Student: How does an antibody grip a site where greasy leucine, phenylalanine and methionine side chains lie among charges of both signs? The target is an ArsD family arsenic metallochaperone from Macrococcus: MLVIYEDLSTVSDSDRFNIAMMINQLEQNHIEVTHYDIHEQPEAFNDPIKEIMQTEELPITVMNGEVIKTSAYLTQEEAGELIIVNQLHGIGKRCTTEGCH

The starting antibody Fv is: VH: DVQLQESGPSLVKPSQTLSLTCSVTGDTDIIDGVSWIRKFPGNRLEYMGYVSYDGNIFYNPSLKSRISITRDTSKNQYYLDLNSVTTEDTATYYCANDNLEYWGQGTLVTVSA VL: DIVLTQSPATLSVTPGNSVSLSCRASQSVKRLLHWYQQKSHESPRLLIKAFGKLASGIPSRFSGSGSGTDFTLSINSVETEDFGMYFCQQDLYLPFTFGGGTKLEIK

Structure prediction before any mutation:
């Protein structure tokens, strides 16, 4: 399960389309995505996430309880890499701003 | 300024393939990809799919087995193919950019024997 | 797919009066709801972007409000050029979806 903590009010119009494509790509490949907006679901931002937000910007992406990216969304390429790793049954690959390993 | 314009046949027979072209002119660098949308009689709009300049694709699952959206990067043209059409595919077809801000003028395609 | 339900289907108004058009989503689209105007024989024209922001070149008599599932387009002091079809559209989830439209016509 992938969770995205975000502030959609700061996201550009073109970036919103790319985010929708990225999320659709993950869900079509059986990775469930939940996303919480700070203005719509502020109660979902728990203390661990609030602590990360003191030094990192939204969005914050969490996969199976582990933070995998901060301050930017996954790209479609990164989502593709995450899908491959997930299809290998959770081999401990991590996605960074430099890609999934 | 950027302009999108649809072109193709206005009449297609049932069971044939509907093929349309979207030509992008003007400031083409602001277009990162093209969406296809259709408007049925009775004013229902349907998002059909998308292709980016990088070749990333989305197809509406309602059309997945019948739709193909492609691009020729050297011509700034985007193509819609819809296979095995029926009279229910009669609609005005639009191309638009990714965030649906820039639209072509639309082309009416009638599917009739 | 997210279903957007617009009401009323037709709204008759005397120019100079104000109106409100409703769009309701089958599940939350947060604040990612857009409004378009379409006149006869024209393509859709973007009026209101996500978060109720006016699109470029749109008069301030148009405004959008709401979040989650319940959204409103307001037109303050309707002008004769405002008559036509109005559609809402969500872009949080693919496929993007449109409402069935509201026809704004002269009373």
């Amino acid at each position: 399960m992938l969770v995205i903590y975000e502030d959609l009010s700061t996201v550009s119009d073109s970036d919103r389309f790319n985010i929708a494509m990225m999320i659709n790509q993950l869900e079509q490949n059986h990775i469930e995505v939940t996303h919480y907006d700070i203005h719509e679901q502020p109660e979902a931002f728990n203390d661990p996430i609030k602590e990360i937000m003191q030094t990192e910007e939204l969005p914050i992406t969490v996969m199976n309880g582990e933070v995998i990216k901060t301050s930017a969304y996954l790209t479609q390429e990164e989502a593709g890499e995450l899908i491959i790793v997930n299809q290998l049954h959770g081999i401990g690959k991590r996605c960074t701003t430099e890609g999934c390993h | 300024d950027v302009q999108l314009q649809e072109s193709g046949p206005s009449l297609v027979k049932p069971s044939q393939t509907l093929s349309l072209t979207c030509s992008v002119t003007g400031d083409t660098d602001i277009i990162d990809g093209v969406s296809w949308i259709r408007k049925f009689p009775g004013n229902r709009l349907e998002y059909m799919g998308y292709v980016s300049y990088d070749g990333n694709i989305f197809y509406n699952p309602s059309l997945k087995s019948r739709i193909s959206i492609t691009r020729d990067t050297s011509k700034n043209q985007y193509y819609l193919d819809l296979n095995s059409v029926t009279t229910e595919d009669t609609a005005t077809y639009y191309c638009a950019n990714d965030n649906l801000e820039y639209w072509g003028q639309g082309t009416l395609v009638t599917v009739s024997a | 797919d997210i279903v957007l339900t617009q009401s009323p289907a037709t709204l008759s108004v005397t120019p100079g009066n104000s109106v409100s058009l409703s769009c309701r989503a089958s599940q939350s689209v947060k604040r990612l709801l857009h409004w378009y105007q379409q006149k006869s024989h024209e393509s859709p024209r973007l009026l209101i972007k996500a978060f109720g922001k006016l699109a470029s070149g749109i008069p301030s008599r148009f405004s959008g409000s709401g979040s989650g599932t319940d959204f409103t387009l307001s037109i303050n002091s309707v002008e004769t050029e405002d008559f036509g079809m109005y559609f809402c559209q969500q872009d949080l989830y693919l496929p993007f979806t449109f409402g069935g439209g509201t026809k704004l016509e002269i009373k």

Tutor: It has to cover the nonpolar surface without stranding polar groups. Every structure and outcome here is computed, and none is confirmed by experiment. Residues marked heavy or light are the antibody's, numbered sequentially along each chain, and the rest are the target's.

At the start, heavy Tyr50, heavy Phe58, light Leu94 and light Phe96 cover a helical patch of Phe17, Ala20, Met21 and Asn24. Light Phe51 lies against Leu8 and Ser9, and light Lys49, in the framework, forms a salt bridge with Asp13.

Student: Is heavy Ile57Leu harmful or helpful to the complex?

Tutor: Neither; it is predicted to be roughly neutral and is not kept. Both isomers only graze Met21 from CDR-H2, so their shape probably matters little.

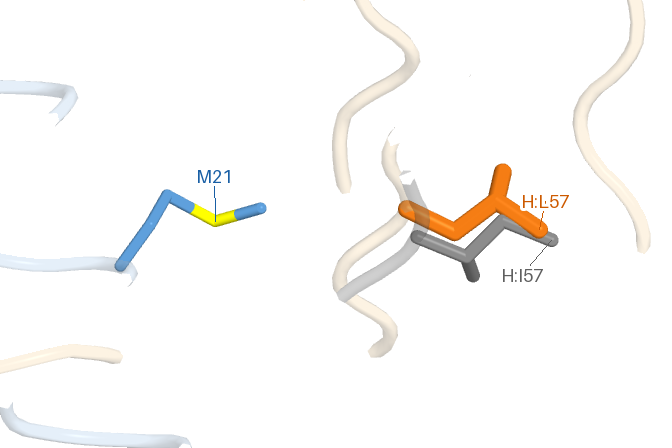
Heavy Ile57Leu beside Met21, with the old side chain gray, the new one orange and target residues blue. In every panel, a dashed line is a polar contact in that particular model; only those that persist from model to model count as bonds in the text.

Student: Where does heavy Asp98Leu + light Lys30Gly + light Leu32Ser belong: stronger binder, weaker binder or no change?

Tutor: A far weaker binder, by prediction, with no reliable pose. In the starting design, heavy Asp98 in CDR-H3 rests on Phe17. In CDR-L1, light Leu32 rests on Arg16, while light Lys30 lies along Leu8, His35 and Glu40 and hydrogen-bonds to Gln41 and the His35 backbone. Glycine and serine plausibly lack the reach for those jobs, but the blame cannot be divided.

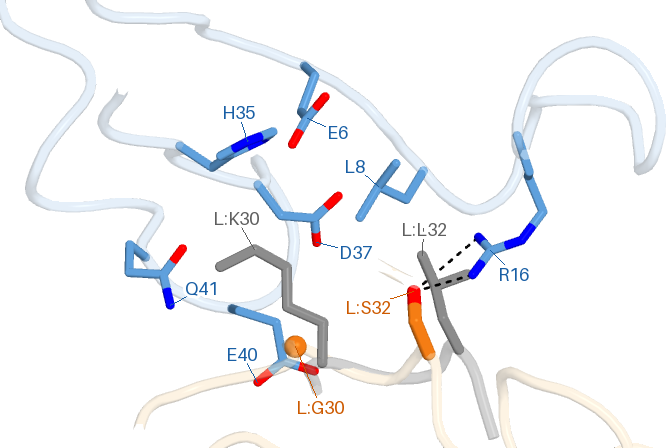
Light Lys30Gly + light Leu32Ser near Leu8, Arg16, His35, Glu40 and Gln41.

Student: Does heavy Phe58Leu + light Phe51Tyr make a better or a worse binder?

Tutor: A worse one in the model, and its placement is uncertain. Heavy Phe58 covers Met21 and Asn24, where leucine offers less surface. Tyrosine adds a hydroxyl to the CDR-L2 ring against Leu8 and Ser9, which needs room and a partner. Either could be costly.

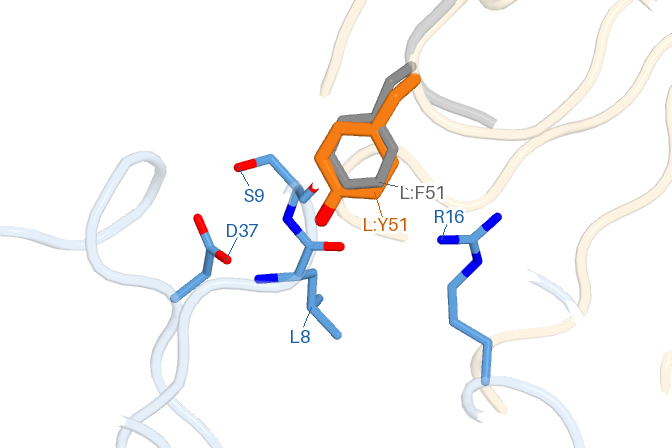
Light Phe51Tyr near Leu8, Ser9 and Arg16, with the variant superimposed on the earlier design's pose.

Student: Does heavy Phe58Leu + light Tyr93Thr + light Phe96Gly leave affinity intact?

Tutor: No, predicted affinity drops sharply, and no dependable pose emerges. Besides the heavy-chain ring, this candidate gives up the CDR-L3 rings of light Tyr93, which touches and hydrogen-bonds to His35, and light Phe96, which meets Phe17. Together, that probably removes too much packing surface.

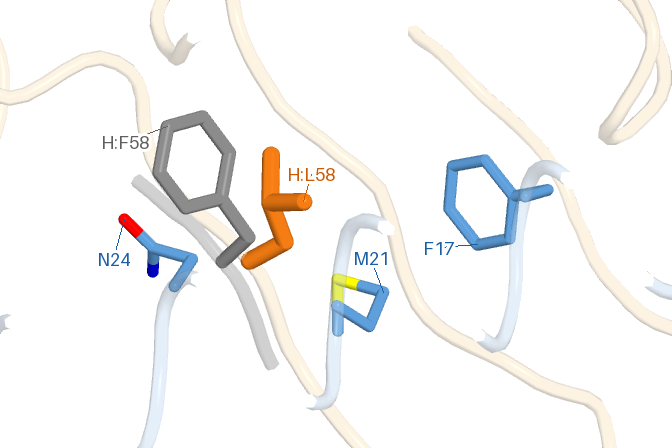
Heavy Phe58Leu near Phe17, Met21 and Asn24, overlaid on the earlier design's pose.

Student: I need something at least as good as the best design so far. Does light Tyr93Arg clear that bar?

Tutor: Yes, it is predicted to surpass it, and becomes the best design so far. The His35 contacts give way to a salt bridge with Glu27, which suits a long, positive side chain. Light Asp91 also gains a salt bridge with Arg16, so the benefit may be partly indirect.

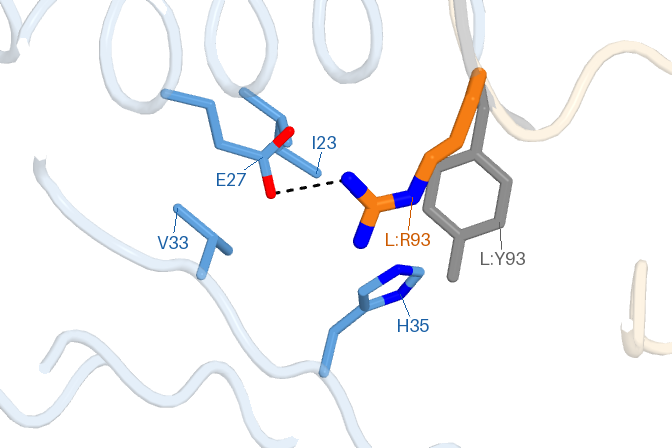
Light Tyr93Arg near Glu27 and His35.

Student: Which way does affinity move with heavy Asp98Gly + light Leu32Lys?

Tutor: Steeply downward in the prediction, leaving the pose unresolved. Glycine removes the side chain lying on Phe17, and lysine puts a positive charge where leucine meets the positive Arg16. Lost packing and repulsion are both plausible causes.

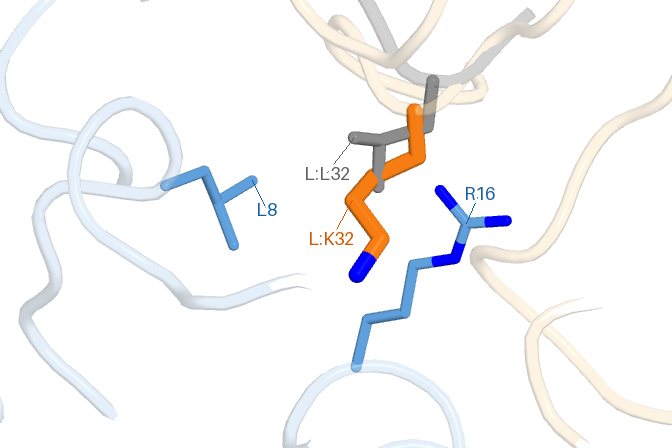
Light Leu32Lys beside Leu8 and Arg16.

Student: Does light Lys30Thr + light Ala50Glu + light Phe51Ser help or harm?

Tutor: It is predicted to harm. Light Glu50 makes a salt bridge with Arg16, which alanine only brushes, and light Arg31 gains one with Glu40. But light Thr30 loses lysine's hydrogen bonds and scarcely reaches Leu8, while light Ser51 lets go of Leu8 and Ser9. Heavy Tyr50 also loses Met21. The new charge pairs apparently cannot repay those losses.

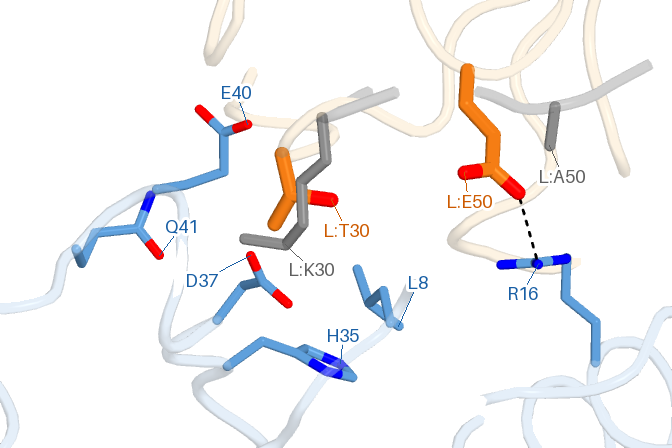
Light Lys30Thr + light Ala50Glu near Leu8, Arg16, His35 and Gln41.

Student: Stronger, weaker or unchanged with heavy Asn56Ile + heavy Asp98Thr + light Lys30Asn?

Tutor: About unchanged in predicted strength, so it is not adopted. Heavy position 56 still just skims Met21 and Gln76, and heavy Thr98 keeps the contact with Phe17. Light Asn30 loses the His35 backbone bond, but holds Leu8, touches Glu40 and bonds to Gln41 through its amide. The bridge from light Asp91 to Arg16 disappears with no evident net cost.

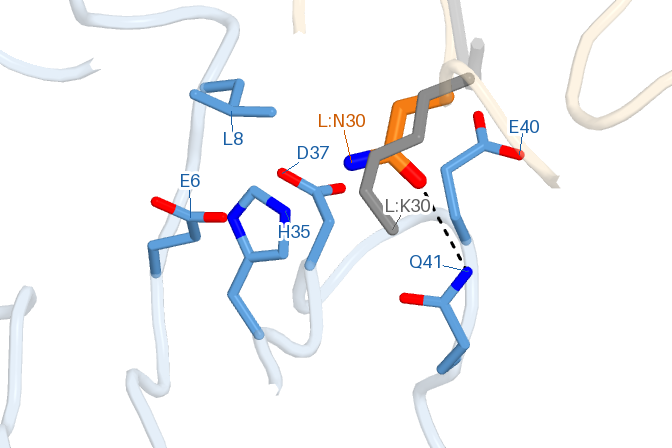
Light Lys30Asn near Leu8, His35, Glu40 and Gln41.

Student: Is the binder better or worse with heavy Asn56Phe + light Leu32Tyr + light Phe96Lys?

Tutor: Much worse, the model says, with no trustworthy pose. Rings replace smaller side chains near Gln76 and against Arg16, and a charge replaces the ring on Phe17. Burying lysine on that nonpolar surface should be expensive, though this candidate cannot isolate it.

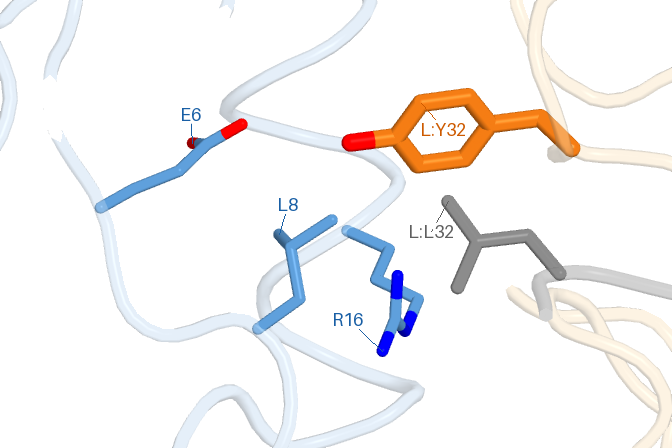
Light Leu32Tyr near Glu6, Leu8 and Arg16.

Student: Is affinity preserved with light Arg31Ser + light Asp91Gly?

Tutor: Predicted affinity actually increases, making this the best design so far. Light Arg31 only grazes Glu40, light Asp91 bridges to Arg16, and neither replacement keeps a steady contact. Elsewhere, light Lys30 gains a salt bridge and light Ser28 a hydrogen bond with Glu40, and heavy Asn56 bonds to Gln76. Smaller side chains may let the loops settle better, but neither mutation can take the credit alone.

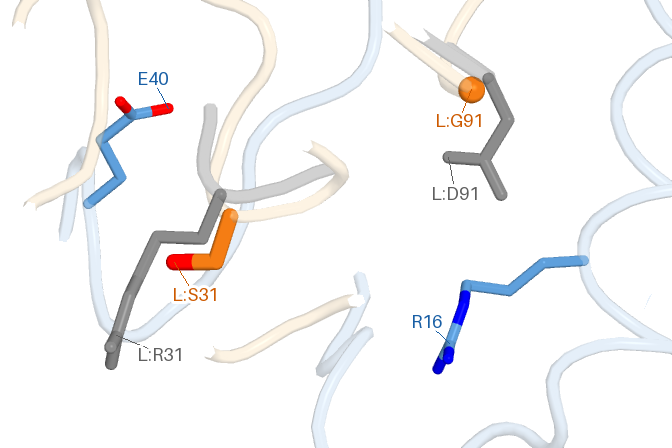
Light Arg31Ser + light Asp91Gly near Arg16 and Glu40.

Student: Does light Leu32Tyr alone at least match the best design so far?

Tutor: No, it is predicted to fall far short. Tyrosine touches Leu8 as well as Arg16, but light Phe51 loses its contact with Arg16, and heavy Asn56 its bond to Gln76. I infer that the larger side chain disturbs the surrounding fit.

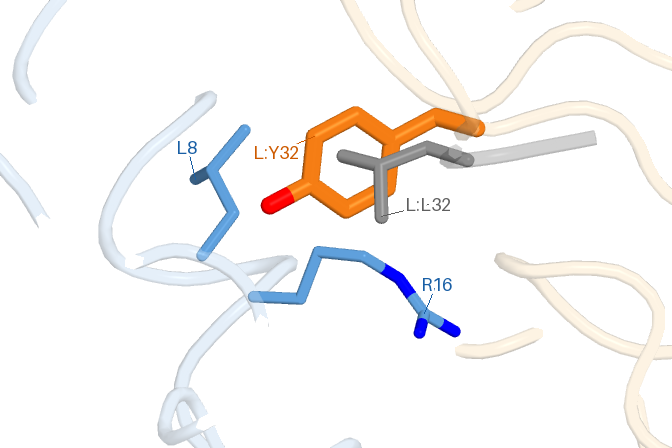
Light Leu32Tyr beside Leu8 and Arg16.

Student: Where does affinity go with heavy Ile57Leu + light Arg93Tyr + light Phe96Leu?

Tutor: Upward, by prediction, and this becomes the best design so far. Light Tyr93 trades the Glu27 bridge for its original His35 contacts. Light Leu96 still meets Phe17, and light Leu94 now joins it, perhaps because the smaller neighbor leaves room. Heavy Asp98 gains a hydrogen bond to Ser14, and heavy Asn56 settles against Gln76.

Heavy Leu57 remains peripheral. Its earlier neutrality and arginine's earlier advantage hint that light Leu96 matters, but the background has changed, so that is unproven.

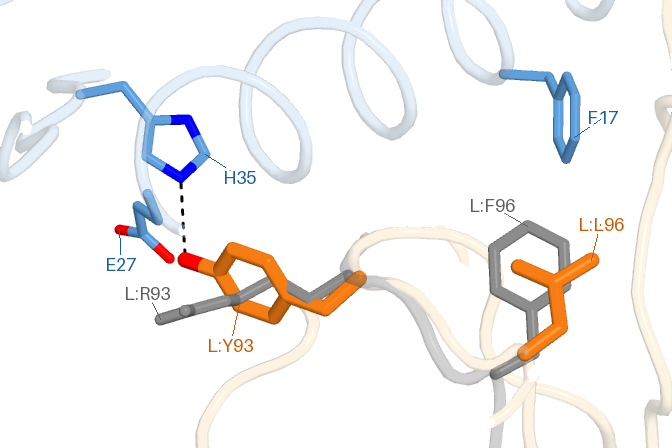
Light Arg93Tyr + light Phe96Leu near Phe17, Glu27 and His35.

Student: Is heavy Asp98Thr + light Leu32Tyr helpful or harmful?

Tutor: Very harmful in the prediction. Heavy Thr98 stays on Phe17 but loses the Ser14 bond. Light Tyr32 covers Leu8 and Arg16, as leucine now does, yet light Lys49 parts from Asp13, light Phe51 from Arg16 and heavy Asn56 from Gln76.

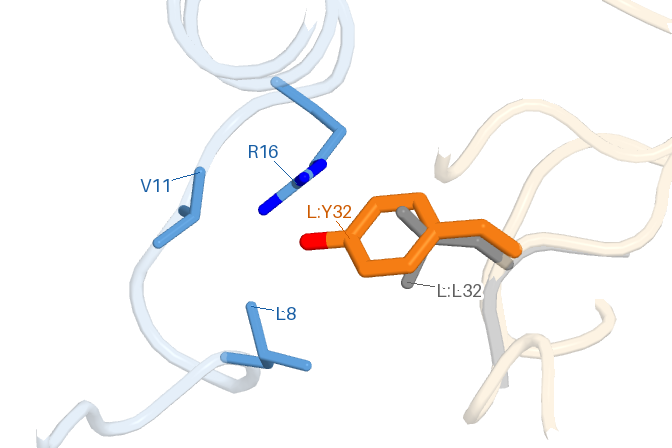
Light Leu32Tyr near Leu8, Val11 and Arg16.

Student: How would you class light Leu32Tyr alone on this newer background: stronger, weaker or the same?

Tutor: Weaker, as modelled. Tyrosine adds hydrogen bonds to the backbone of Leu8 and Val11, and light Leu92 reaches Arg16. However, light Lys30 loses the His35 backbone, light Lys49 loses Asp13 and light Phe51 loses Arg16. The drop is milder than with heavy Thr98 present, suggesting that aspartate is useful there.

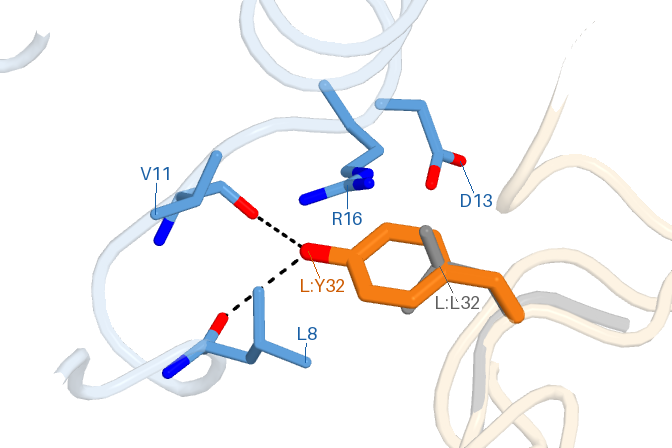
Light Leu32Tyr among Leu8, Val11, Asp13 and Arg16.

Student: Does light Leu32Tyr + light Tyr93Arg give a better or a worse binder?

Tutor: A worse one, by prediction. Light Tyr32 makes the same backbone bonds, and light Arg93 bridges to Glu27 and bonds to His35, though without tyrosine's packing. Heavy Asp98 loses Ser14, and light Lys30 the His35 backbone. Arginine does not rescue the ring at light position 32.

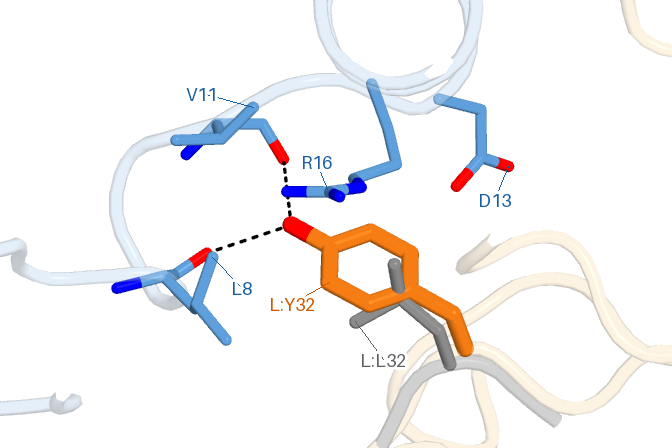
Light Leu32Tyr with Leu8, Val11, Asp13 and Arg16 around it.

Student: Does affinity hold with heavy Asn56Asp + light Ser31His + light Leu32Met?

Tutor: No, computed affinity drops. Heavy Asp56 stays on Gln76, light Met32 keeps Leu8 and Arg16, and light His31 adds packing and a hydrogen bond with Glu40. Light Lys30 does slip off Leu8, but the contacts do not clearly explain the decline.

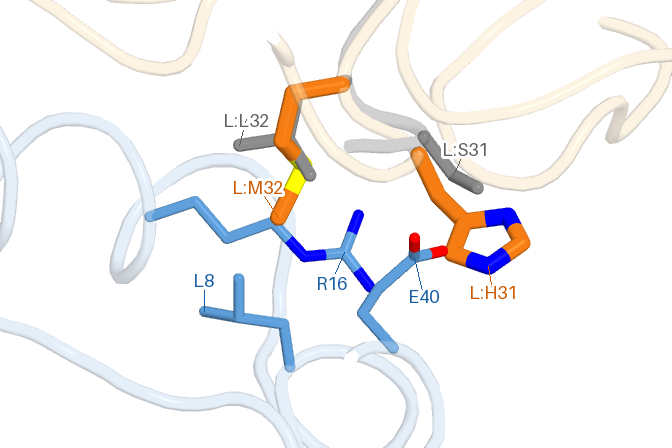
Light Ser31His + light Leu32Met near Leu8, Arg16 and Glu40.

Student: Which design is best overall?

Tutor: The one carrying heavy Ile57Leu + light Arg31Ser + light Asp91Gly + light Phe96Leu, with light Tyr93 restored. It has a confidently modelled interface and is predicted to bind far better than the start: VH: DVQLQESGPSLVKPSQTLSLTCSVTGDTDIIDGVSWIRKFPGNRLEYMGYVSYDGNLFYNPSLKSRISITRDTSKNQYYLDLNSVTTEDTATYYCANDNLEYWGQGTLVTVSA VL: DIVLTQSPATLSVTPGNSVSLSCRASQSVKSLLHWYQQKSHESPRLLIKAFGKLASGIPSRFSGSGSGTDFTLSINSVETEDFGMYFCQQGLYLPLTFGGGTKLEIK

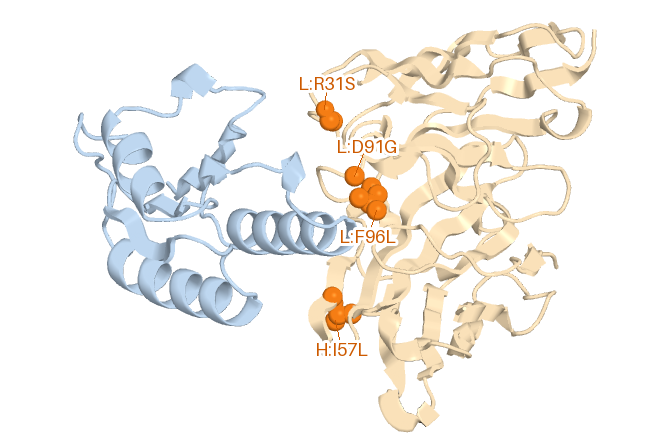
The final complex, with the target pale blue, the binder pale orange and side chains that differ from the start as orange spheres.

Student: What does this target want from a binder?

Tutor: The predictions favor nonpolar cover for the helix bearing Phe17 and Met21: rings at heavy 50 and 58, and leucines at light 94 and 96. Around Leu8 and Arg16, they favor light Phe51 and, most clearly, light Leu32.

Polar partners complete the fit: light Lys49 for Asp13, heavy Asp32 and heavy Asp98 for Ser14, and light Lys30 for Gln41 and the His35 backbone, though asparagine at light 30 is tolerated in one combination. Light 93 can use tyrosine against His35 or arginine toward Glu27, depending on background. Small residues at light 31 and 91 are favored as a pair.

The predictions argue against tyrosine at light 32, against stripping several packing side chains at once and, less certainly, against positive charge facing Arg16 or Phe17. An added salt bridge or hydrogen bond is no sure gain here when established contacts are lost along with it.